User: What is the target, and where does the binder sit?

Model: The target is pyridoxal kinase from Clostridia, possibly a single domain of it. A 79-residue minibinder pairs with an exposed strand and covers part of a neighboring helix. Structures and outcomes here are all computed from predictions, not measured.

User: The target sequence is: MINQQKSKINSCEVTVLKKIAVINDISGFGKCSLTAALPVISALGMQCCPVPTAVLSHQTGYNSYHCIDLTAELDAYLKEWYSCGESFDAILTGYITSCEQADIILKAIDRLKNDSTLVVVDPVMADDGTLYKTYSKELCRKVIRLAKKANVITPNLTELCILARLSYKSTTAKSAEDGYFEYIAEAARTLLSESLETVIVTGVKRGNTVCNIAVGKDSFSVSQSELIGGSFSGTGDLFASIVCAELTRGMSVAYSVELATRFIEKAIRDTVKEGTDRNDGIAFEKHLEMLINE

The starting binder is: GPKLKVKIEVYRTVDGEPRFPTLFYVQKDTLEEALREALSQAAPFIEEVTAIDIRQGPKGTIDVKLTVKEKPPPAGAED

In silico complex, binder last:
């Protein structure tokens, strides 16, 4: 009996864990970047393989933090992976500290991927209509280049407007109009290419809802949740990590976005109840069971 | 070529509380193809479709409202 069950498992399913290379910083506090990606990807049954770009005592939204920038070490770190022939089912990138770091990451994607590797880029550069203080125009151009290497990108509305060359102010002025989601989807569709198959526009506010809009060639979907408590550290990183992992294991885009939306909504509700600082991130740890499959 | 524009709203209730619908905007040659596309993506959420309402929408869309019974969460999940 045991031998038959073992044989049946071996014949029906691949037992090798899928691997996701995650290129991001790691922060001791703030529940963002690699601190968000590691537990989420593990809960979804995959191996998170980190490429830490910096080590921070606290995420950058805190008043004070210490940062150990690892840019000078990244080439040596990655050469060990190249020389061992490490391969990945997906690559996920996020926040980038400098143009030098961006150039290293651009090269790393080409060196680490194969024909079956899913490349997901969170094109972090702006929010609420403004560039982050540390982002130069040159760095933004490199983030745009990175997005063009992706199969999936997860821009917020501000980042979508930058990528699609739209006015953020004019776009948000349409939020009460019929056709608002279609307008956003059409802008996202202009970014699609043979390689870039999906644009997921995150955190789109409309009235009392916040929406994630997944845009493909022939269709788009909208996952909606209640707008609660404003913004919190790490929600974008959690979102991108869940979506990347779900797509890697073969789930549809709409399902992946809906799961991420529900997970984050539940964690935000607990965070609001706890009354913790938005820089501390959201209370997602108790909801990791939502991500455990089969 | 011109395709049908279909808007599909998936309405669900969790524990007696309504949730915001999941929306699918699909362009296909036929309504069947559009529904198949949306339902294939949403099927992991749906245990049963309990009502369907189809009407002519604004700007030439076909508007579909699905009322669904949602699948229970995976075993071991906490409320």
């Amino acid at each position: 009996m045991i031998n038959q069950q073992k044989s049946k498992i071996n014949s029906c399913e691949v037992t090798v864990l899928k691997k996701i290379a995650v290129i991001n910083d790691i922060s001791g506090f703030g529940k963002c970047s690699l601190t968000a990606a590691l537990p989420v990807i593990s809960a979804l049954g995959m191996q998170c393989c980190p490429v830490p770009t910096a080590v921070l005592s606290h995420q950058t939204g805190y008043n004070s933090y210490h940062c150990i920038d690892l840019t000078a070490e990244l080439d040596a770190y990655l050469k060990e992976w190249y020389s061992c022939g490490e391969s990945f089912d997906a690559i996920l990138t996020g926040y980038i500290t400098s143009c030098e770091q961006a150039d290293i990451i651009l090269k790393a994607i080409d060196r680490l991927k194969n024909d079956s590797t899913l490349v997901v880029v969170d094109p972090v550069m702006a929010d609420d209509g403004t560039l982050y203080k540390t982002y130069s125009k040159e760095l933004c151009r490199k983030v745009i280049r990175l997005a063009k290497k992706a199969n999936v990108i997860t821009p917020n509305l501000t980042e979508l407007c930058i990528l699609a060359r739209l006015s953020y102010k004019s776009t948000t002025a349409k939020s009460a109009e019929d056709g608002y989601f279609e307008y956003i989807a059409e802008a996202a569709r202009t970014l699609l290419s043979e390689s870039l198959e999906t644009v997921i526009v995150t955190g789109v506010k409309r009235g009392n809802t916040v929406c994630n809009i997944a845009v493909g060639k022939d269709s788009f979907s909208v996952s909606q949740s209640e707008l609660i408590g404003g913004s919190f550290s790490g929600t974008g990183d959690l979102f991108a990590s869940i979506v990347c992992a779900e797509l890697t294991r073969g789930m549809s885009v709409a399902y992946s976005v809906e799961l991420a939306t529900r997970f984050i909504e539940k964690a935000i509700r607990d965070t609001v109840k706890e009354g913790t600082d938005r820089n501390d991130g959201i209370a997602f740890e108790k909801h990791l069971e939502m991500l455990i499959n089969e | 070529g011109p395709k049908l524009k279909v808007k599909i709203e998936v309405y669900r209730t969790v524990d007696g509380e309504p949730r915001f619908p999941t929306l699918f905007y699909v362009q296909k040659d036929t309504l069947e193809e559009a529904l198949r596309e949306a339902l294939s993506q949403a099927a992991p959420f749906i245990e049963e479709v309990t009502a369907i309402d189809i009407r002519q929408g604004p700007k030439g869309t076909i508007d579909v409202k699905l009322t669904v019974k949602e699948k229970p969460p995976p075993a071991g999940a906490e409320d």

What holds them together?

Model: Binder Leu23, Tyr25 and Gln27 form backbone hydrogen bonds with target Val222, Phe220 and Asp218. Binder Phe45 rests against the helix at target Tyr255, Glu258 and Arg262. Each variant is compared with the baseline, the best design so far.

User: What does R19E/E78S do?

Model: Computed binding goes down sharply. Binder loop residue Arg19 loses its salt bridge to target Glu265, and Phe45 loses contact with target Glu258. Position 78 has no steady contact either way. Placing an acid near an acid is a plausible cause, though the substitutions are not separated.

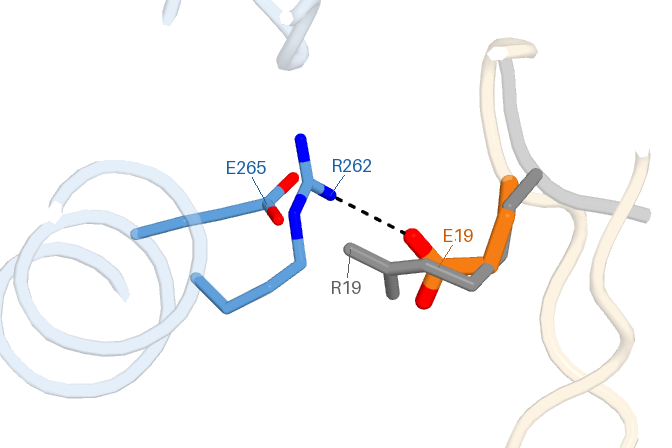
R19E near target Arg262 and Glu265, with the old side chain gray, the new one orange and target residues blue. Only one of the repeated predictions is pictured each time, with dashes for its possible hydrogen bonds; the text follows the consensus of the predictions, so the two can differ.

User: And Y25I/E78R?

Model: The modelled interface deteriorates. On the binder's pairing strand, Ile25 keeps the backbone bond and contact with target Phe220 but lacks tyrosine's reach to Glu182. Binder Arg78 only grazes target Glu289. Either substitution could be responsible.

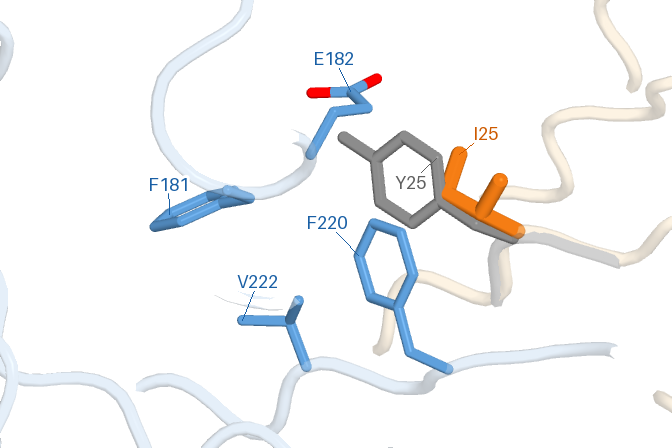
Y25I with target Phe181, Glu182, Phe220 and Val222.

User: How about R12A/L23F/E78D?

Model: This is predicted to be deleterious. Alanine removes the salt bridge from the binder's first strand to target Glu258, although Arg19 picks up that partner. Binder Phe23 keeps its hold on target Val222 while trading Phe181 for Gln224. Asp78 makes no steady contact, and the cost cannot be assigned to one substitution.

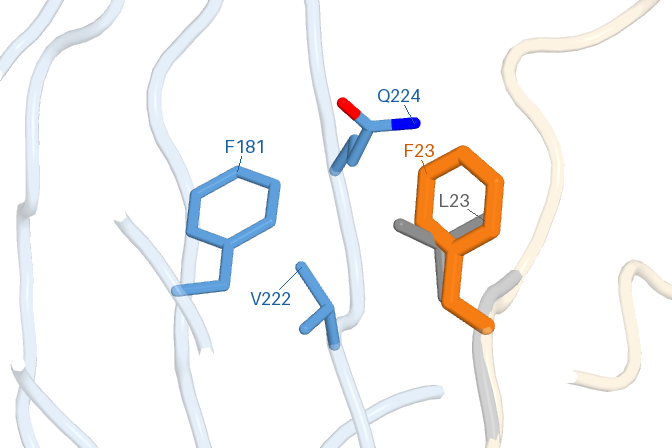
L23F with target Phe181, Val222 and Gln224.

User: What happens with F20L/I52H?

Model: Computed binding goes up, making this the baseline. In the binder's loop, the smaller Leu20 retains target Gln224 and Ser225 but gives up Thr209 and Glu226. Helix residue His52 has no steady contact in this model, while binder Arg19 now leans on target Arg262. These contacts do not readily explain the gain.

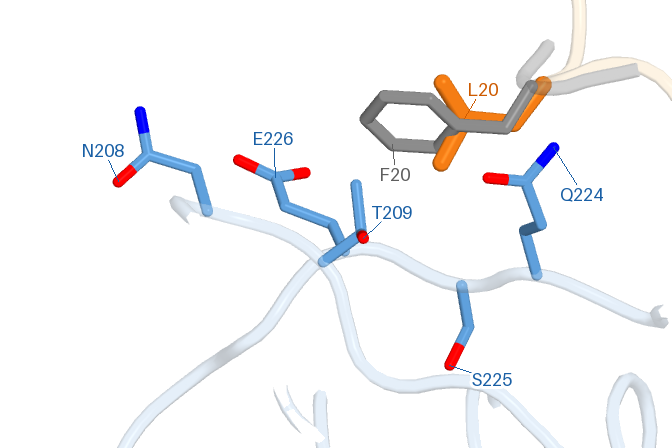
F20L with target Asn208, Thr209, Gln224, Ser225 and Glu226.

User: What about P44E/E48Q/L66V?

Model: The modelled interface improves, and all three are carried forward. The pose shifts: on the binder's helix, Glu44 meets target Ser252, whereas proline touched Met251 and Tyr255. Gln48 takes over those residues and hydrogen-bonds to Ser252's side chain and backbone, which the earlier glutamate did not do. Val66 stays off the interface.

Binder Lys28 gains a salt bridge to target Asp218, Gln41 switches its hydrogen bond from target Ser252 to Ser219, and Glu70 loses its bridge to target Arg262. Glutamine's ability to both donate and accept hydrogen bonds may help, but its contribution is not isolated.

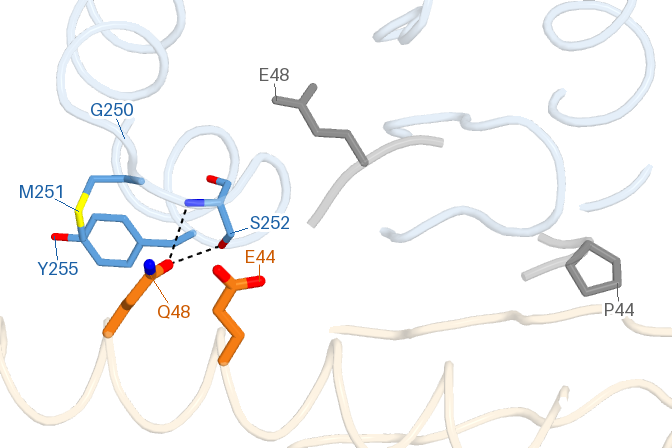
E48Q and P44E with target Gly250, Met251, Ser252 and Tyr255, the old binder overlaid on the new pose.

User: Does E37M/I54L/D63E change anything?

Model: It is predicted to be neutral, so the baseline stays. Binder helix residue Met37 newly touches target Asp218, but a nonpolar side chain probably has little to offer a carboxylate. Positions 54 and 63 have no steady contact before or after.

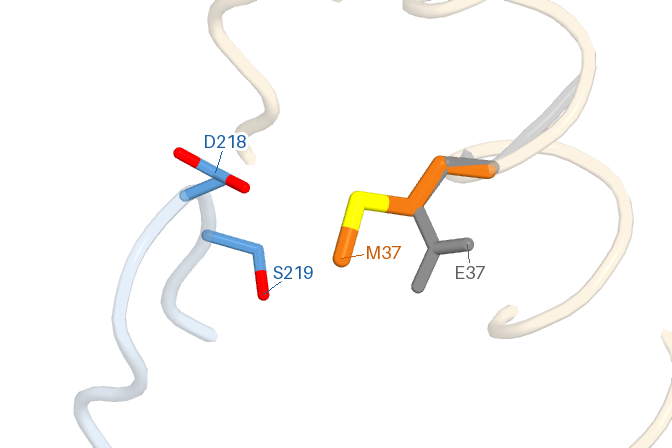
E37M beside target Asp218 and Ser219.

User: And P58K/V68I?

Model: This pair is predicted to be beneficial and joins the baseline. Binder loop residue Lys58 comes near target Lys266, a like-charge pairing unlikely to help, and Ile68 makes no steady contact. Binder Gln56, however, gains a hydrogen bond to the backbone of target Glu289. An indirect adjustment of the helix end is one possible explanation.

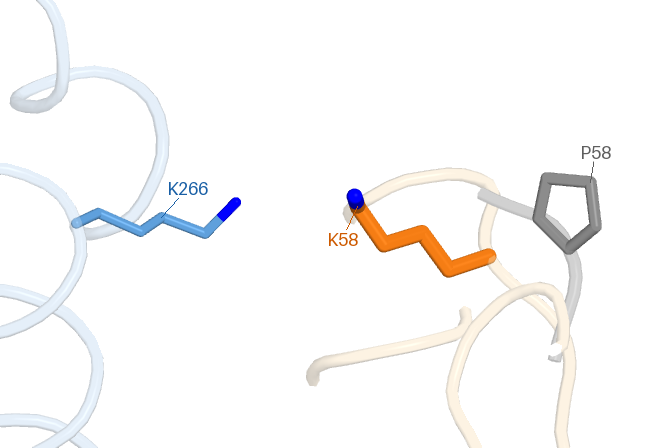
P58K near target Lys266.

User: What does R19M/K28E/K58R do?

Model: Computed binding is essentially unchanged. Binder Met19 still touches target Arg262, without arginine's like charge. Conversely, Glu28 turns the salt bridge with target Asp218 into a like-charge encounter. Arg58 remains near target Lys266. The effects may cancel, or each may be small.

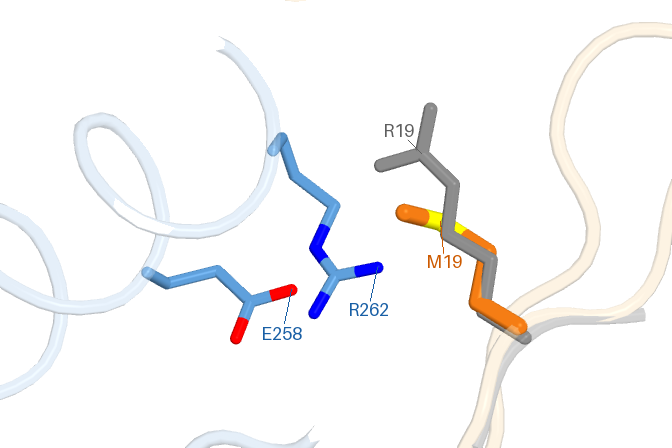
R19M with target Glu258 and Arg262.

User: How does Y25M/F45V fare?

Model: Computed binding goes down. Binder Met25 preserves tyrosine's contacts with target Phe220. Val45 still touches target Ala254 and Tyr255 but no longer reaches Glu258. Losing the broad aromatic ring against the helix is the likelier cause, though unproven.

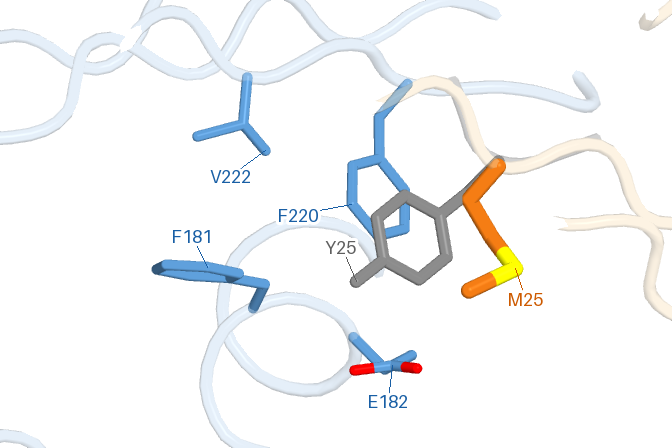
Y25M with target Phe181, Glu182, Phe220 and Val222.

User: And E44T/F45K?

Model: The modelled interface deteriorates. The shorter binder Thr44 only brushes target Ser252. Lys45 reaches the same target residues as phenylalanine, namely Ala254, Tyr255 and Glu258, but a flexible charged chain may cover that patch less well than a ring.

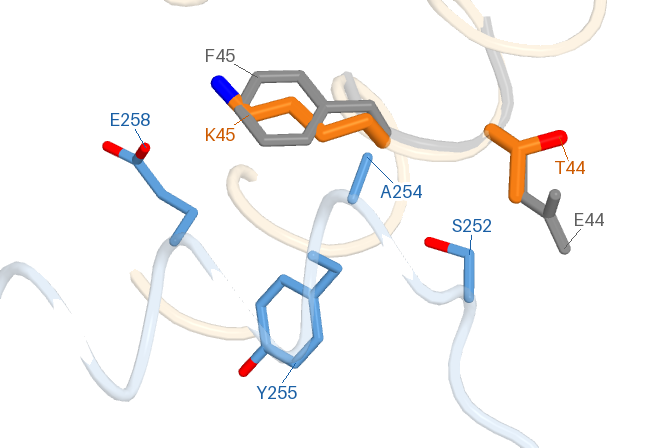
F45K and E44T with target Ser252, Ala254, Tyr255 and Glu258.

User: What about R12K/L23F?

Model: The modelled interface holds steady. Binder Lys12 loses the bridge to target Glu258, and Phe23 again swaps target Phe181 for Gln224 while keeping its backbone bond. Neither that bridge nor leucine appears essential here. The earlier decline with L23F may therefore reflect its companion substitutions or the different baseline.

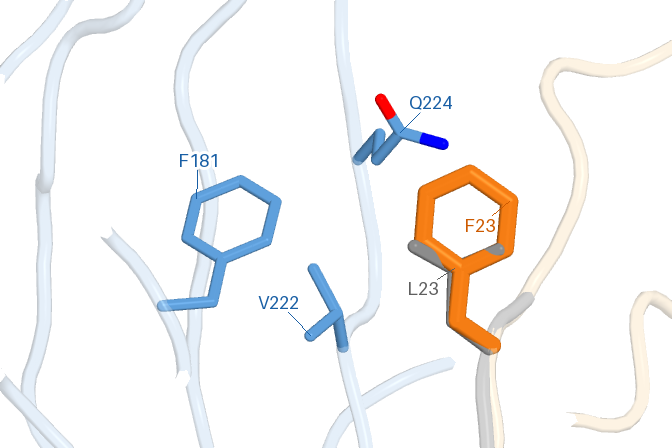
L23F beside target Phe181, Val222 and Gln224.

User: What comes of K3N/Y25T?

Model: The pair is predicted to be neutral. Binder position 3 stays clear of the target, and Thr25 keeps both the backbone bond and the contact with target Phe220. In this baseline, Tyr25 already lacks its contact with target Glu182, so the ring may have little left to contribute.

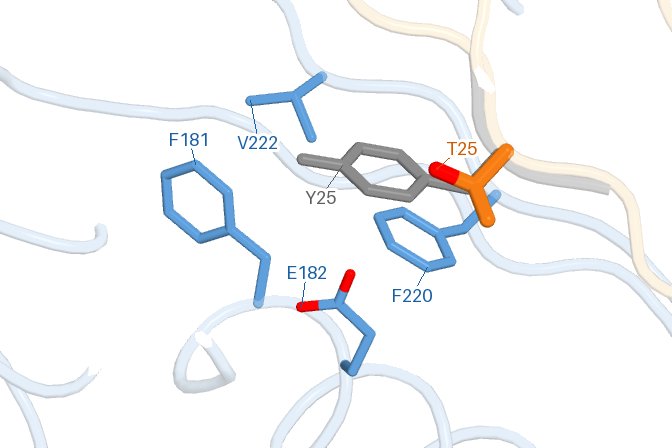
Y25T with target Phe181, Glu182, Phe220 and Val222.

User: And T22S/K28E/F45I?

Model: Computed binding goes down steeply. Binder Ser22 preserves the hydrogen bond to target Glu258, but Glu28 forfeits the bridge to target Asp218, and Ile45 loses target Ala254 and Tyr255. Binder Arg12 and Val26 also lose their partners, target Glu258 and Ser219. Since K28E also appears in a neutral variant, suspicion falls mainly on position 45, without clearing the others.

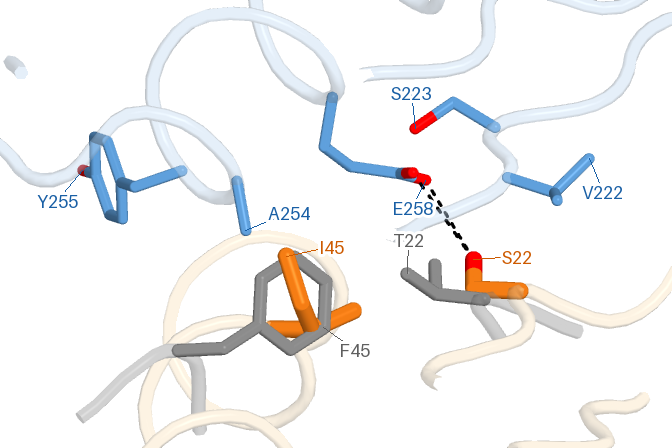
F45I and T22S with target Val222, Ser223, Ala254, Tyr255 and Glu258.

User: What does F24G/R55E do?

Model: Computed binding stays about level. Binder Gly24 gives up the ring's contact with target Ala254 and only skims Phe220 and Ser221. On the binder's helix, Glu55 removes a like-charge approach to target Arg249, still touches Asn293, and moves its hydrogen bond to the Glu294 backbone. Relief there could mask a cost at position 24.

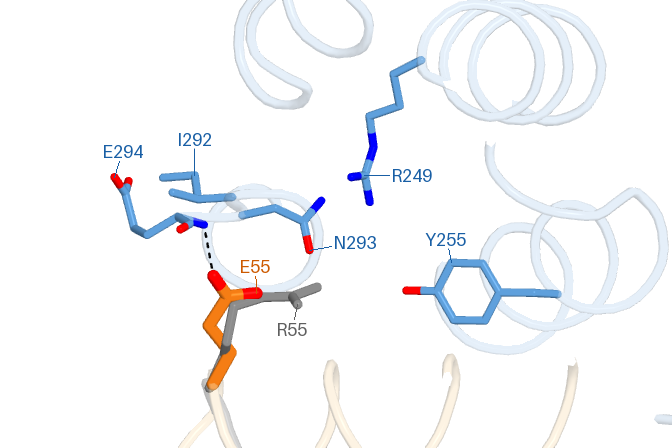
R55E with target Arg249, Tyr255, Ile292, Asn293 and Glu294.

User: How about L20F/F24L/E44Q?

Model: The modelled interface is much the same. Binder Phe20 regains target Thr209 and Glu226, Leu24 keeps target Ser221 but loses Ala254, and Gln44 still meets target Ser252. Binder Val26 slips off target Ser219. Restoring Phe20 without an evident penalty hints that His52 mattered in the earlier gain.

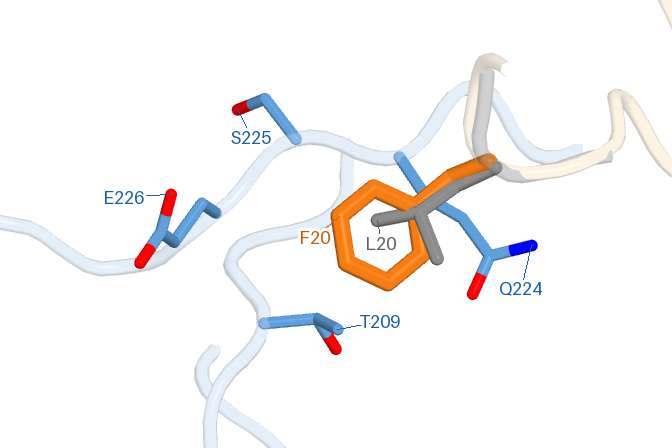
L20F with target Thr209, Gln224, Ser225 and Glu226.

User: And L20H/V26R/Q56W?

Model: These are predicted to be deleterious. Binder His20 and Arg26 add hydrogen bonds to target Glu226 and Ser219, but binder Gln41 loses its own bond to Ser219. Bulky Trp56 lies against target Glu289 and Met290 without glutamine's bond to the backbone. The new bonds may not make up for those displaced.

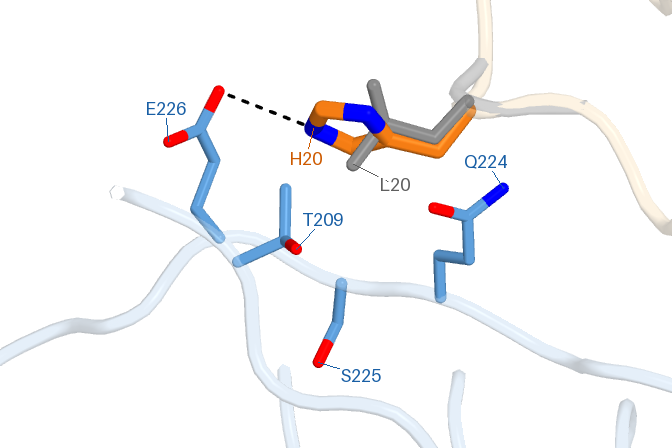
L20H with target Thr209, Gln224, Ser225 and Glu226.

User: Which design comes out best?

Model: The one carrying F20L/P44E/E48Q/I52H/P58K/L66V/V68I. Its computed binding is far above that of the start, and its interface is confidently predicted. In this model, binder His52 touches target Tyr255 and Leu259 and hydrogen-bonds to the Met290 backbone.

Its sequence is: GPKLKVKIEVYRTVDGEPRLPTLFYVQKDTLEEALREALSQAAEFIEQVTAHDIRQGKKGTIDVKVTIKEKPPPAGAED

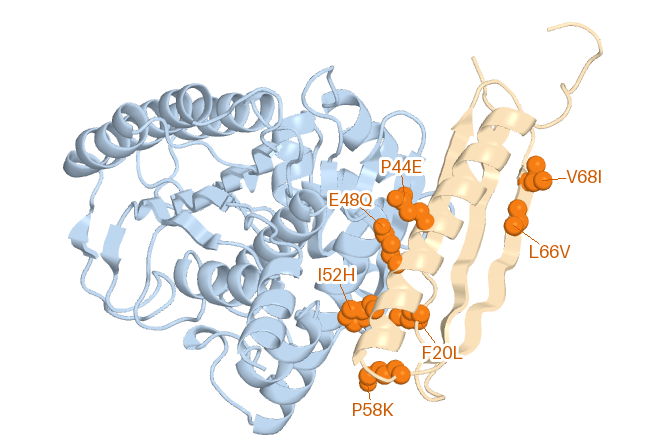
The final complex, with the target pale blue, the binder pale orange and side chains that differ from the start as orange spheres.

User: So what does this target want from a binder?

Model: The predictions favor a strand whose backbone, at binder positions 23, 25 and 27, pairs with target Val222, Phe220 and Asp218. Its side chains have some latitude: Phe23, Leu24 and Thr25 all occur in neutral variants, although those with Ile25 or Met25 decline.

On the binder's helix, they favor Phe45 against target Ala254, Tyr255 and Glu258, as every variant replacing it fares worse, always alongside other substitutions. They also favor polar side chains that reach the target's loops: Glu or Gln at 44 and Gln48 at target Ser252, His52 at Met290, and Gln56 at Glu289.

With the same caveat about combined substitutions, they argue against an acid at binder position 19 and bulky replacements at 26 and 56. Individual salt bridges look less decisive, and extra contacts alone do not guarantee better predicted binding.